The target is a NUMOD4 domain-containing protein from Bacillales: MEKEIWKPIQGFADYEVSNLGRVRSYKLGKNGGILKPRKTNAKKPYYFLYLLNDKGKYQLVRVHRLVAFAFIPKPIGCNIVNHIDGNKLNNVATNLEWTDHAGNNRHAYETGLRVGPKKKFRRVAKICKNGSKTIYKSLAQASRENDISDTSIRRACNGIAKTAGGYEWKFVDVC

The starting design is a 79-residue helical minibinder: SEAEFNANVVRQLNLVHEAVMTHPKYKGQPEHEGRLQFIIGHPKAEDELRELARMARDGVSIDEIIAKIKAAYEKYKNQ

Structure prediction before any mutation:
Amino acid sequence: MEKEIWKPIQGFADYEVSNLGRVRSYKLGKNGGILKPRKTNAKKPYYFLYLLNDKGKYQLVRVHRLVAFAFIPKPIGCNIVNHIDGNKLNNVATNLEWTDHAGNNRHAYETGLRVGPKKKFRRVAKICKNGSKTIYKSLAQASRENDISDTSIRRACNGIAKTAGGYEWKFVDVC
Amino acid sequence: SEAEFNANVVRQLNLVHEAVMTHPKYKGQPEHEGRLQFIIGHPKAEDELRELARMARDGVSIDEIIAKIKAAYEKYKNQ
Repeated sequence: MEKEIWKPIQGFADYEVSNLGRVRSYKLGKNGGILKPRKTNAKKPYYFLYLLNDKGKYQLVRVHRLVAFAFIPKPIGCNIVNHIDGNKLNNVATNLEWTDHAGNNRHAYETGLRVGPKKKFRRVAKICKNGSKTIYKSLAQASRENDISDTSIRRACNGIAKTAGGYEWKFVDVC
Repeated sequence: SEAEFNANVVRQLNLVHEAVMTHPKYKGQPEHEGRLQFIIGHPKAEDELRELARMARDGVSIDEIIAKIKAAYEKYKNQ
């Protein structure tokens, strides 16, 4: 069970965000209160809130972005927050990643793979100690061929962990 | 688009907030801001929030906006 950690939200001094995807407000009382986020009106909704910023203006904020900014190091050029499990309401920090696109579709474009629907696979590089790189078509391929869970490899690619199975890993289309 | 709709709602909420905070008749009365913040933060008050936004867009008087804030607060304060 992961311990809940609360961090301040830059620009919103009266609020905090947790690694479990919760937001609390001190504007409604000195003890703080957990906010119940609103859902966007879409087939795949996001959680959002209206928060009062330090300039006295209300701002629409998406919860997954608050969590990512607080808990996940942001690579240069990666401005999109993706939900690793595809559930846009699951804002636990370990389920979030910074990316330069939402669908990991660059791999399918670069490889010309038109057989699979949607081209959902991202290519990954295993970086060996001798400096050599091995390129896999997907996390699933990398996982099978190395007997390392795809979750561990994803965490290494996202910078949440330094290594998986003793190797460094990178997505090929890293920003 | 949804982004344009959300930006308009935010703009209109800020018009309501600024009016509550600065209008000579109501400034210095913290209950009005407190009720507005309660409504903005209450997920069941979506229809009331949208109505406040429309009232601000349409230039409705501050007196009517304050009355609407009070009515919405009374409706949801125990929910």

The site combines a patch of target strand residues (Tyr50, Leu52, Lys57, Tyr58 and Leu60) with a basic loop carrying Lys36 and Arg38. The binder's first helix lies across the strands, while its Ile40, His42, Pro43 and Glu46 meet the loop. All structures and binding effects here come from computation, not measurement. Each step makes swaps in the binder and is compared with the best design so far, which I call the reference.

Step 1 is V9I/H17V, and with it the binder is predicted to bind the target far less avidly. Both positions are on helix 1, where Val9 rests against target Tyr50 and His17 against target Leu52 and Tyr58. Isoleucine adds bulk and valine shortens the reach, so either could spoil the fit, but the variant has no reliable pose to inspect. The starting design stays the reference.

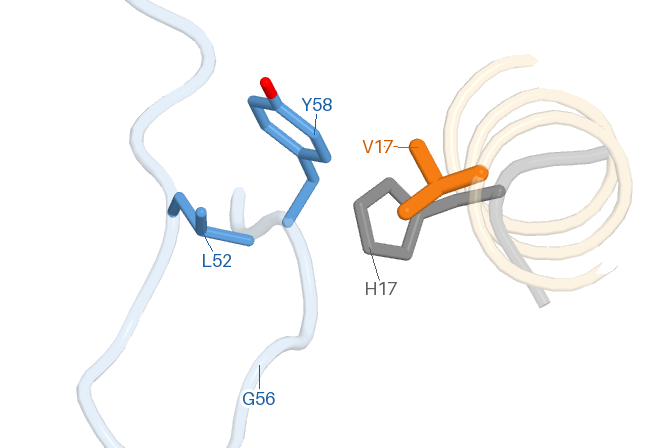
H17V beside target Leu52, Gly56 and Tyr58, with the old side chain gray, the new one orange and the target's residues blue. In every panel, a dashed line is a polar contact in that particular model; the text goes by what most predictions agree on, which may be fewer bonds.

After V10M/H17W, the binder is expected to bind more loosely. Val10 on helix 1 touches target Tyr50, and methionine extends that to Tyr58, Gln59 and Leu60. Binder Trp17 keeps the partners that histidine had. The contacts don't explain the loss, but they show that touching more of the target is no guarantee of a gain. Neither swap is kept.

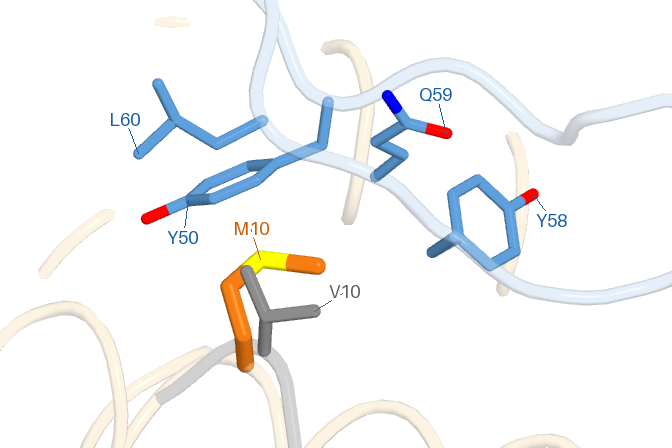
V10M with target Tyr50, Tyr58, Gln59 and Leu60.

Engagement of the target by the L13V/N14Y/I40T variant is predicted to wane sharply. In the reference, binder Leu13 and Ile40 (helix 2) both lean on target Tyr50, and binder Asn14 hydrogen-bonds to the backbone of target Tyr58. The variant cannot be placed with confidence and is dropped. Thinner hydrophobic cover on Tyr50 and loss of the asparagine's amide are both plausible causes.

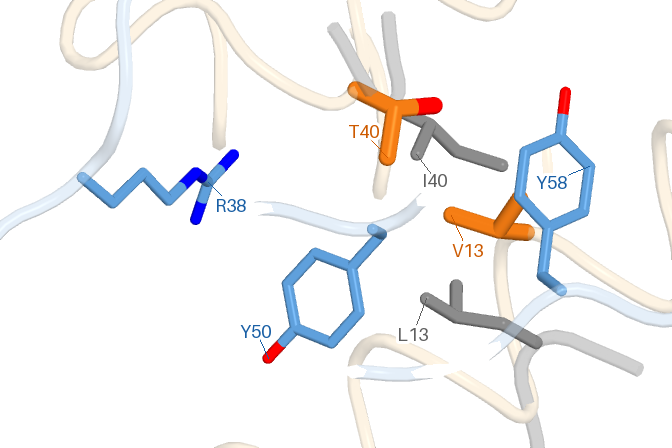
I40T and L13V with target Arg38, Tyr50 and Tyr58.

Predicted binding with E4M/H23D/H42R holds about level. Binder positions 4 (helix 1) and 23 (a loop) make no lasting target contact before or after. Loop residue His42 has a backbone hydrogen bond to target Arg38, which the new arginine only grazes. Meanwhile binder Pro43 settles against Arg38, and binder Leu49 leaves target Tyr50. These changes may offset one another, and the reference stands.

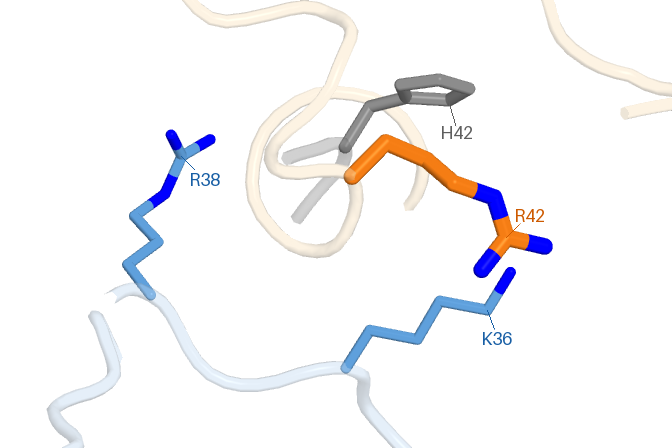
H42R with target Lys36 and Arg38.

With V10Y/H42Q/P43I, the binder is predicted to bind much less avidly. Tyrosine puts a large ring where a compact valine meets target Tyr50, and the binder's loop loses the rigid proline lying against target Lys36. Crowding or a floppier loop could be responsible, though no dependable pose emerges to decide it. The swaps are discarded.

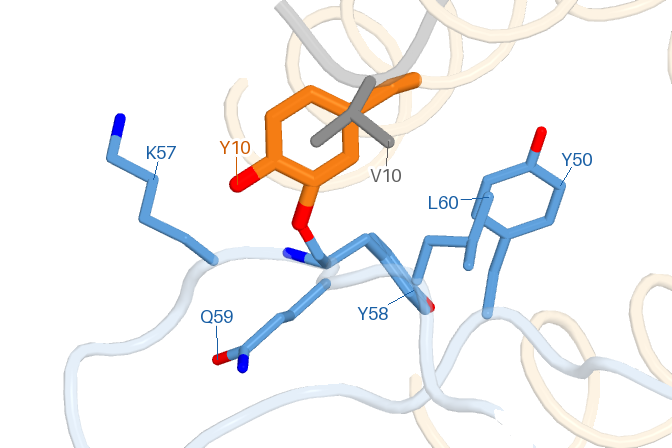
V10Y with target Tyr50, Lys57, Tyr58, Gln59 and Leu60.

After V10M/N14W/P43Q, the binder is expected to bind far more loosely. Binder Val10 and Pro43 are replaced again, and a bulky indole takes the place of Asn14, which nestles against target Lys57 and Tyr58. A short amide probably suits that exposed strand backbone better. With three swaps and no trustworthy pose, the blame can't be assigned, and none is carried forward.

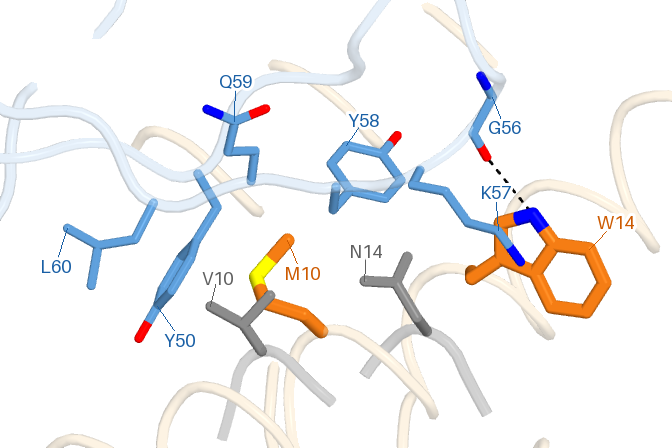
N14W and V10M with target Tyr50 and the stretch from Gly56 to Leu60.

Modelled engagement by the H17I/E46W variant falls steeply. Glu46 on the binder's helix 3 forms a salt bridge with target Arg38, which tryptophan cannot reproduce, and H17I removes the ring next to target Leu52 and Tyr58. The lost charge pair is a natural suspect, but it isn't tested alone and the variant's placement is uncertain. The reference is unchanged.

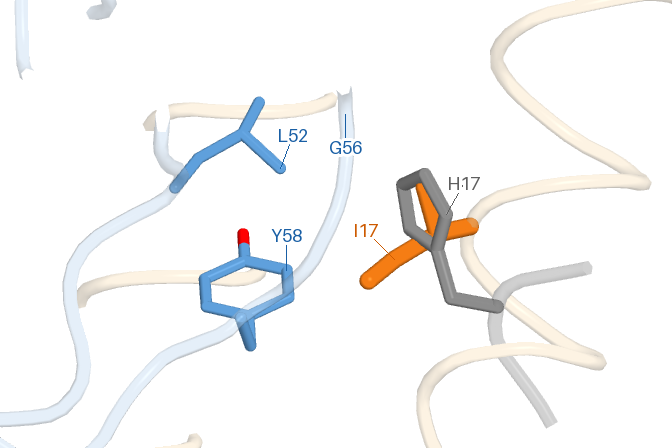
H17I with target Leu52, Gly56 and Tyr58.

Computed binding with V9S/N14M/L49D worsens greatly, so this set is dropped. Binder Val9 and Leu49 (helix 3) offer nonpolar surface to target Tyr50, whereas serine and aspartate prefer water. Methionine also lacks the amide that binder Asn14 can offer the target backbone. Any of these could explain why no convincing complex appears.

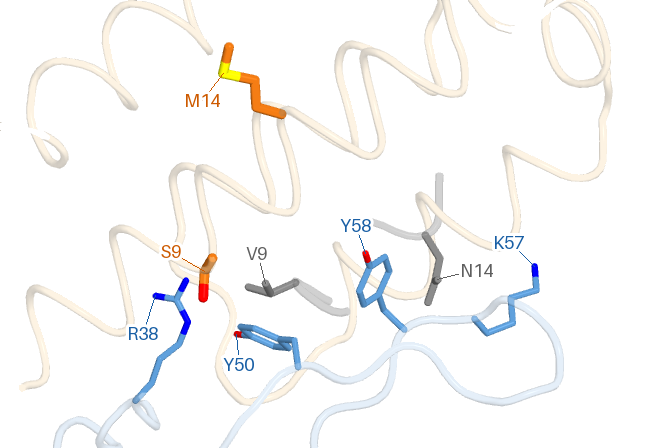
N14M and V9S with target Arg38, Tyr50, Lys57 and Tyr58, the variant laid onto the earlier design's pose.

With N14R/E18D/I40M, the binder is predicted to hold the target far less avidly. Glu18 on helix 1 has no stable target partner, so suspicion falls on the other two swaps. Binder Asn14 gives way to a long cation near target Lys57. Flexible methionine replaces Ile40, which sits against target Tyr50 and Tyr58 and hydrogen-bonds through its backbone to target Arg38. The new pose is unresolved, and the reference stays.

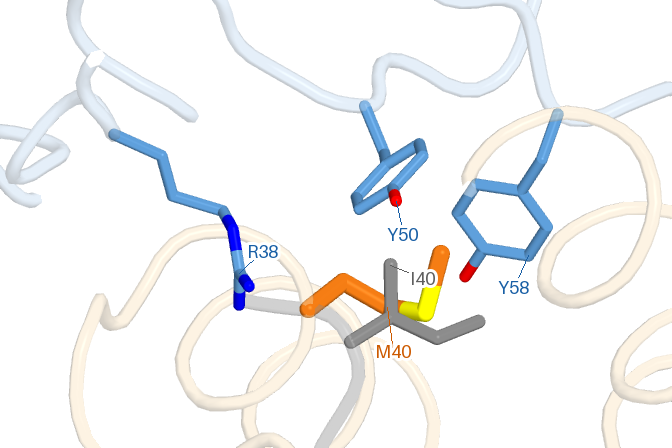
I40M with target Arg38, Tyr50 and Tyr58.

After E46R/L49K, the binder is expected to bind much more loosely. Helix 3 now presents a positive charge where it had a salt bridge to target Arg38, and another where leucine met target Tyr50. Repulsion from the basic loop is a reasonable reading, although there is no firm pose to confirm it. Neither swap is kept.

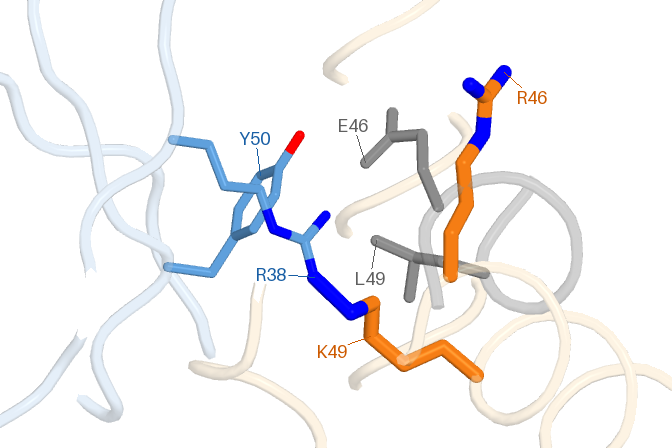
L49K and E46R with target Arg38 and Tyr50.

Engagement by the H32L/R35M variant is predicted to intensify greatly, and it becomes the reference. Neither helix 2 position makes steady target contact before or after, yet the pose shifts. Binder Asn6 gains a hydrogen bond to target Tyr50, binder Leu13 reaches target Tyr58, and binder Glu33 forms a salt bridge with target Lys27. In exchange, binder Ile40, Pro43 and Leu49 part from target Tyr58, Lys36 and Tyr50, respectively. The nonpolar side chains may alter how the binder's helices sit together, but the credit belongs to the pair.

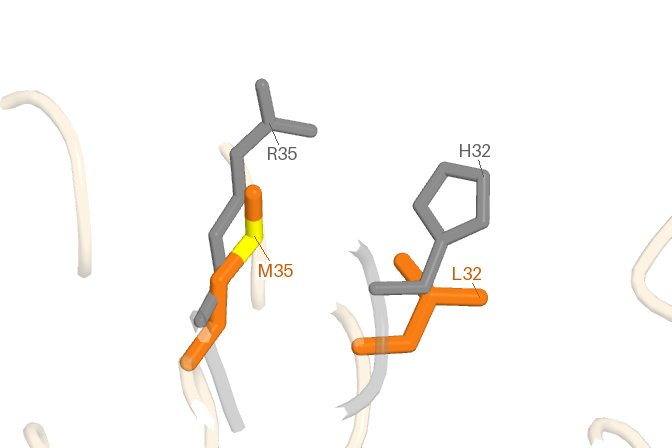
R35M and H32L, with the old binder laid onto the new pose and no target residue close enough to draw.

Predicted binding with K70I improves, and the swap joins the reference. Position 70 on helix 4 has no steady target contact as either residue. Elsewhere, binder Val10 picks up target Tyr58, and binder Pro30 meets target Leu28. The effect looks indirect, perhaps through firmer packing within the helical bundle.

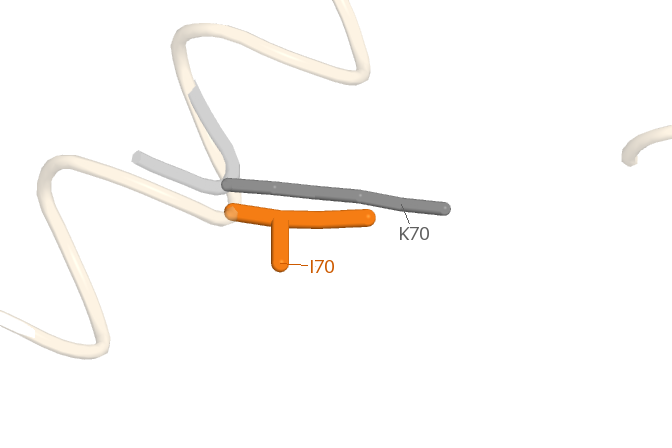
K70I, with no target residue near enough to show.

With L49F, the binder is predicted to bind far less avidly. Leucine and phenylalanine both only brush target Arg38, but the pose moves. Binder Val10 and Pro30 lose their newly gained contacts, and binder Gln37 trades a hydrogen bond to the backbone of target Tyr50 for one to target Tyr15. New contacts from binder Asn14 to target Lys57 and binder Glu33 to target Leu52 evidently don't compensate. The larger ring may disturb the bundle, and Leu49 stays.

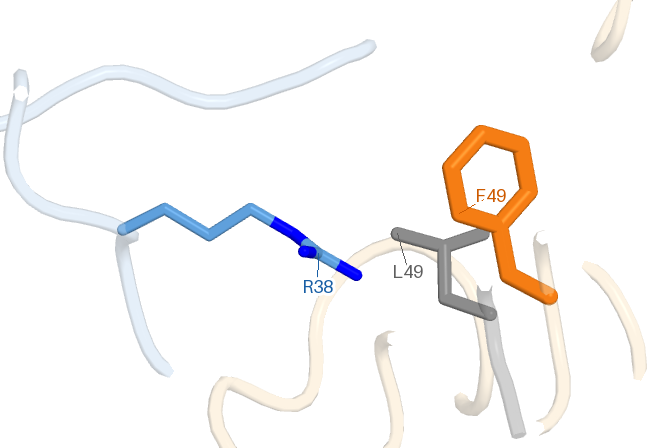
L49F with target Arg38, the old binder laid onto the new pose.

After V9L, the binder is expected to bind far more loosely. Leucine still touches target Tyr50, but the binder shifts: its Val10 and Leu13 leave target Tyr58, and its Pro30 leaves target Leu28. Binder Asn14, Ile40 and Pro43 regain their original contacts with target Lys57, Tyr58 and Lys36, respectively. One extra carbon seems enough to unseat helix 1, so Val9 is retained.

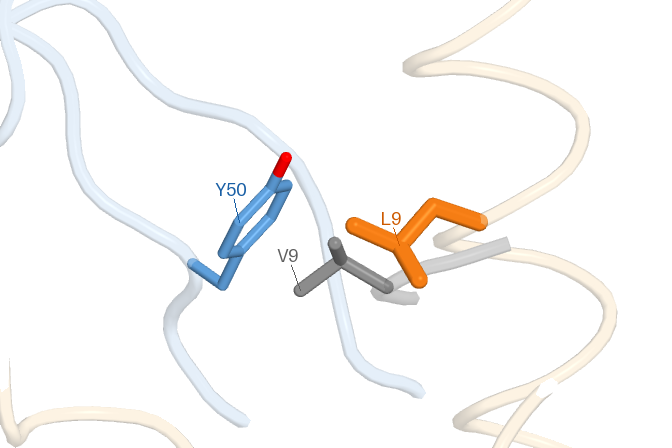
V9L with target Tyr50.

Computed binding with Q12L/H42D/R50D improves, and all three swaps enter the reference. They sit on helix 1, a loop and helix 3, with no steady target contact before or after (binder His42 has by now lost its bond to target Arg38). The contact gained is binder Gln37 against target Leu35. A more negative binder may suit this basic target, or Leu12 may steady its helix, but the step can't separate these ideas.

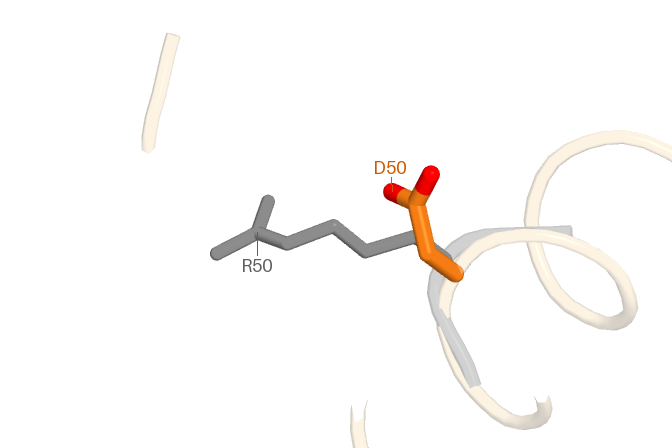
R50D, with no target residue within drawing range.

Engagement by the E2Q/H17I variant is predicted to wane, and it is set aside. Early in helix 1, Gln2 keeps glutamate's hydrogen bond to the backbone of target Asn41 and adds contact with target Thr40, while binder Asn6 gains target Phe48. Binder Ile17 touches target Tyr58 but misses Leu52, and binder Val10 and Gln37 lose target Tyr58 and Leu35, respectively. Histidine may span its two partners better, though neither swap is isolated.

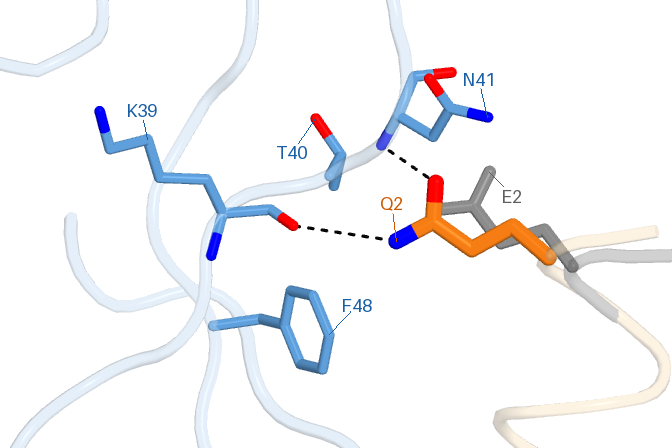
E2Q with target Lys39, Thr40, Asn41 and Phe48.

The best design overall comes from step 15, carries Q12L/H32L/R35M/H42D/R50D/K70I, and is predicted to bind far better than the start: SEAEFNANVVRLLNLVHEAVMTHPKYKGQPELEGMLQFIIGDPKAEDELDELARMARDGVSIDEIIAKIIAAYEKYKNQ

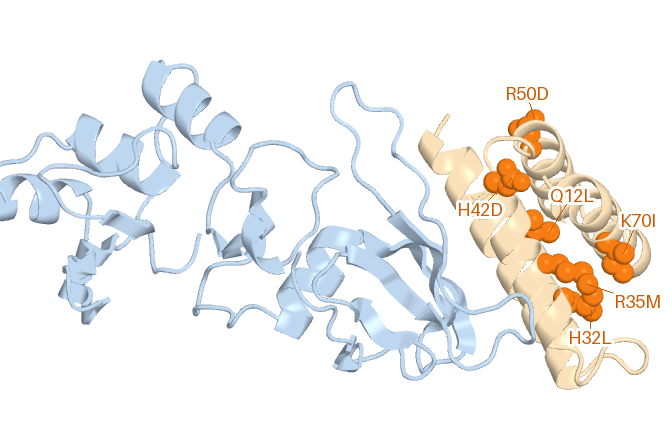
The whole final complex, with the target pale blue, the binder pale orange and side chains that differ from the start as orange spheres.

For this target, the predictions favor aliphatic side chains of closely matched size around its Tyr50 and Tyr58, supplied by binder Val9, Val10, Leu13 and Ile40, with binder His17 spanning target Leu52 and Tyr58. Polar groups frame that patch. Binder Asn6 and Glu33 hydrogen-bond to target Tyr50 and Tyr58, respectively, binder Gln37 and Asn14 bond to those residues' backbones, and acidic binder Glu46 pairs with target Arg38. At the rim, binder Glu2, Pro30 and Tyr73 meet target Asn41, Leu28 and Asn31.

The clearest things to avoid in the binder are leucine at 9 and phenylalanine at 49, each a large predicted loss on its own. Replacing Val10, Asn14, His17, Ile40 or Glu46 also looks unfavorable, though that evidence comes from combined swaps. Every predicted gain comes from positions without steady target contact, so the predictions favor keeping the contact face and tuning the scaffold behind it, here with nonpolar or acidic side chains and less positive charge.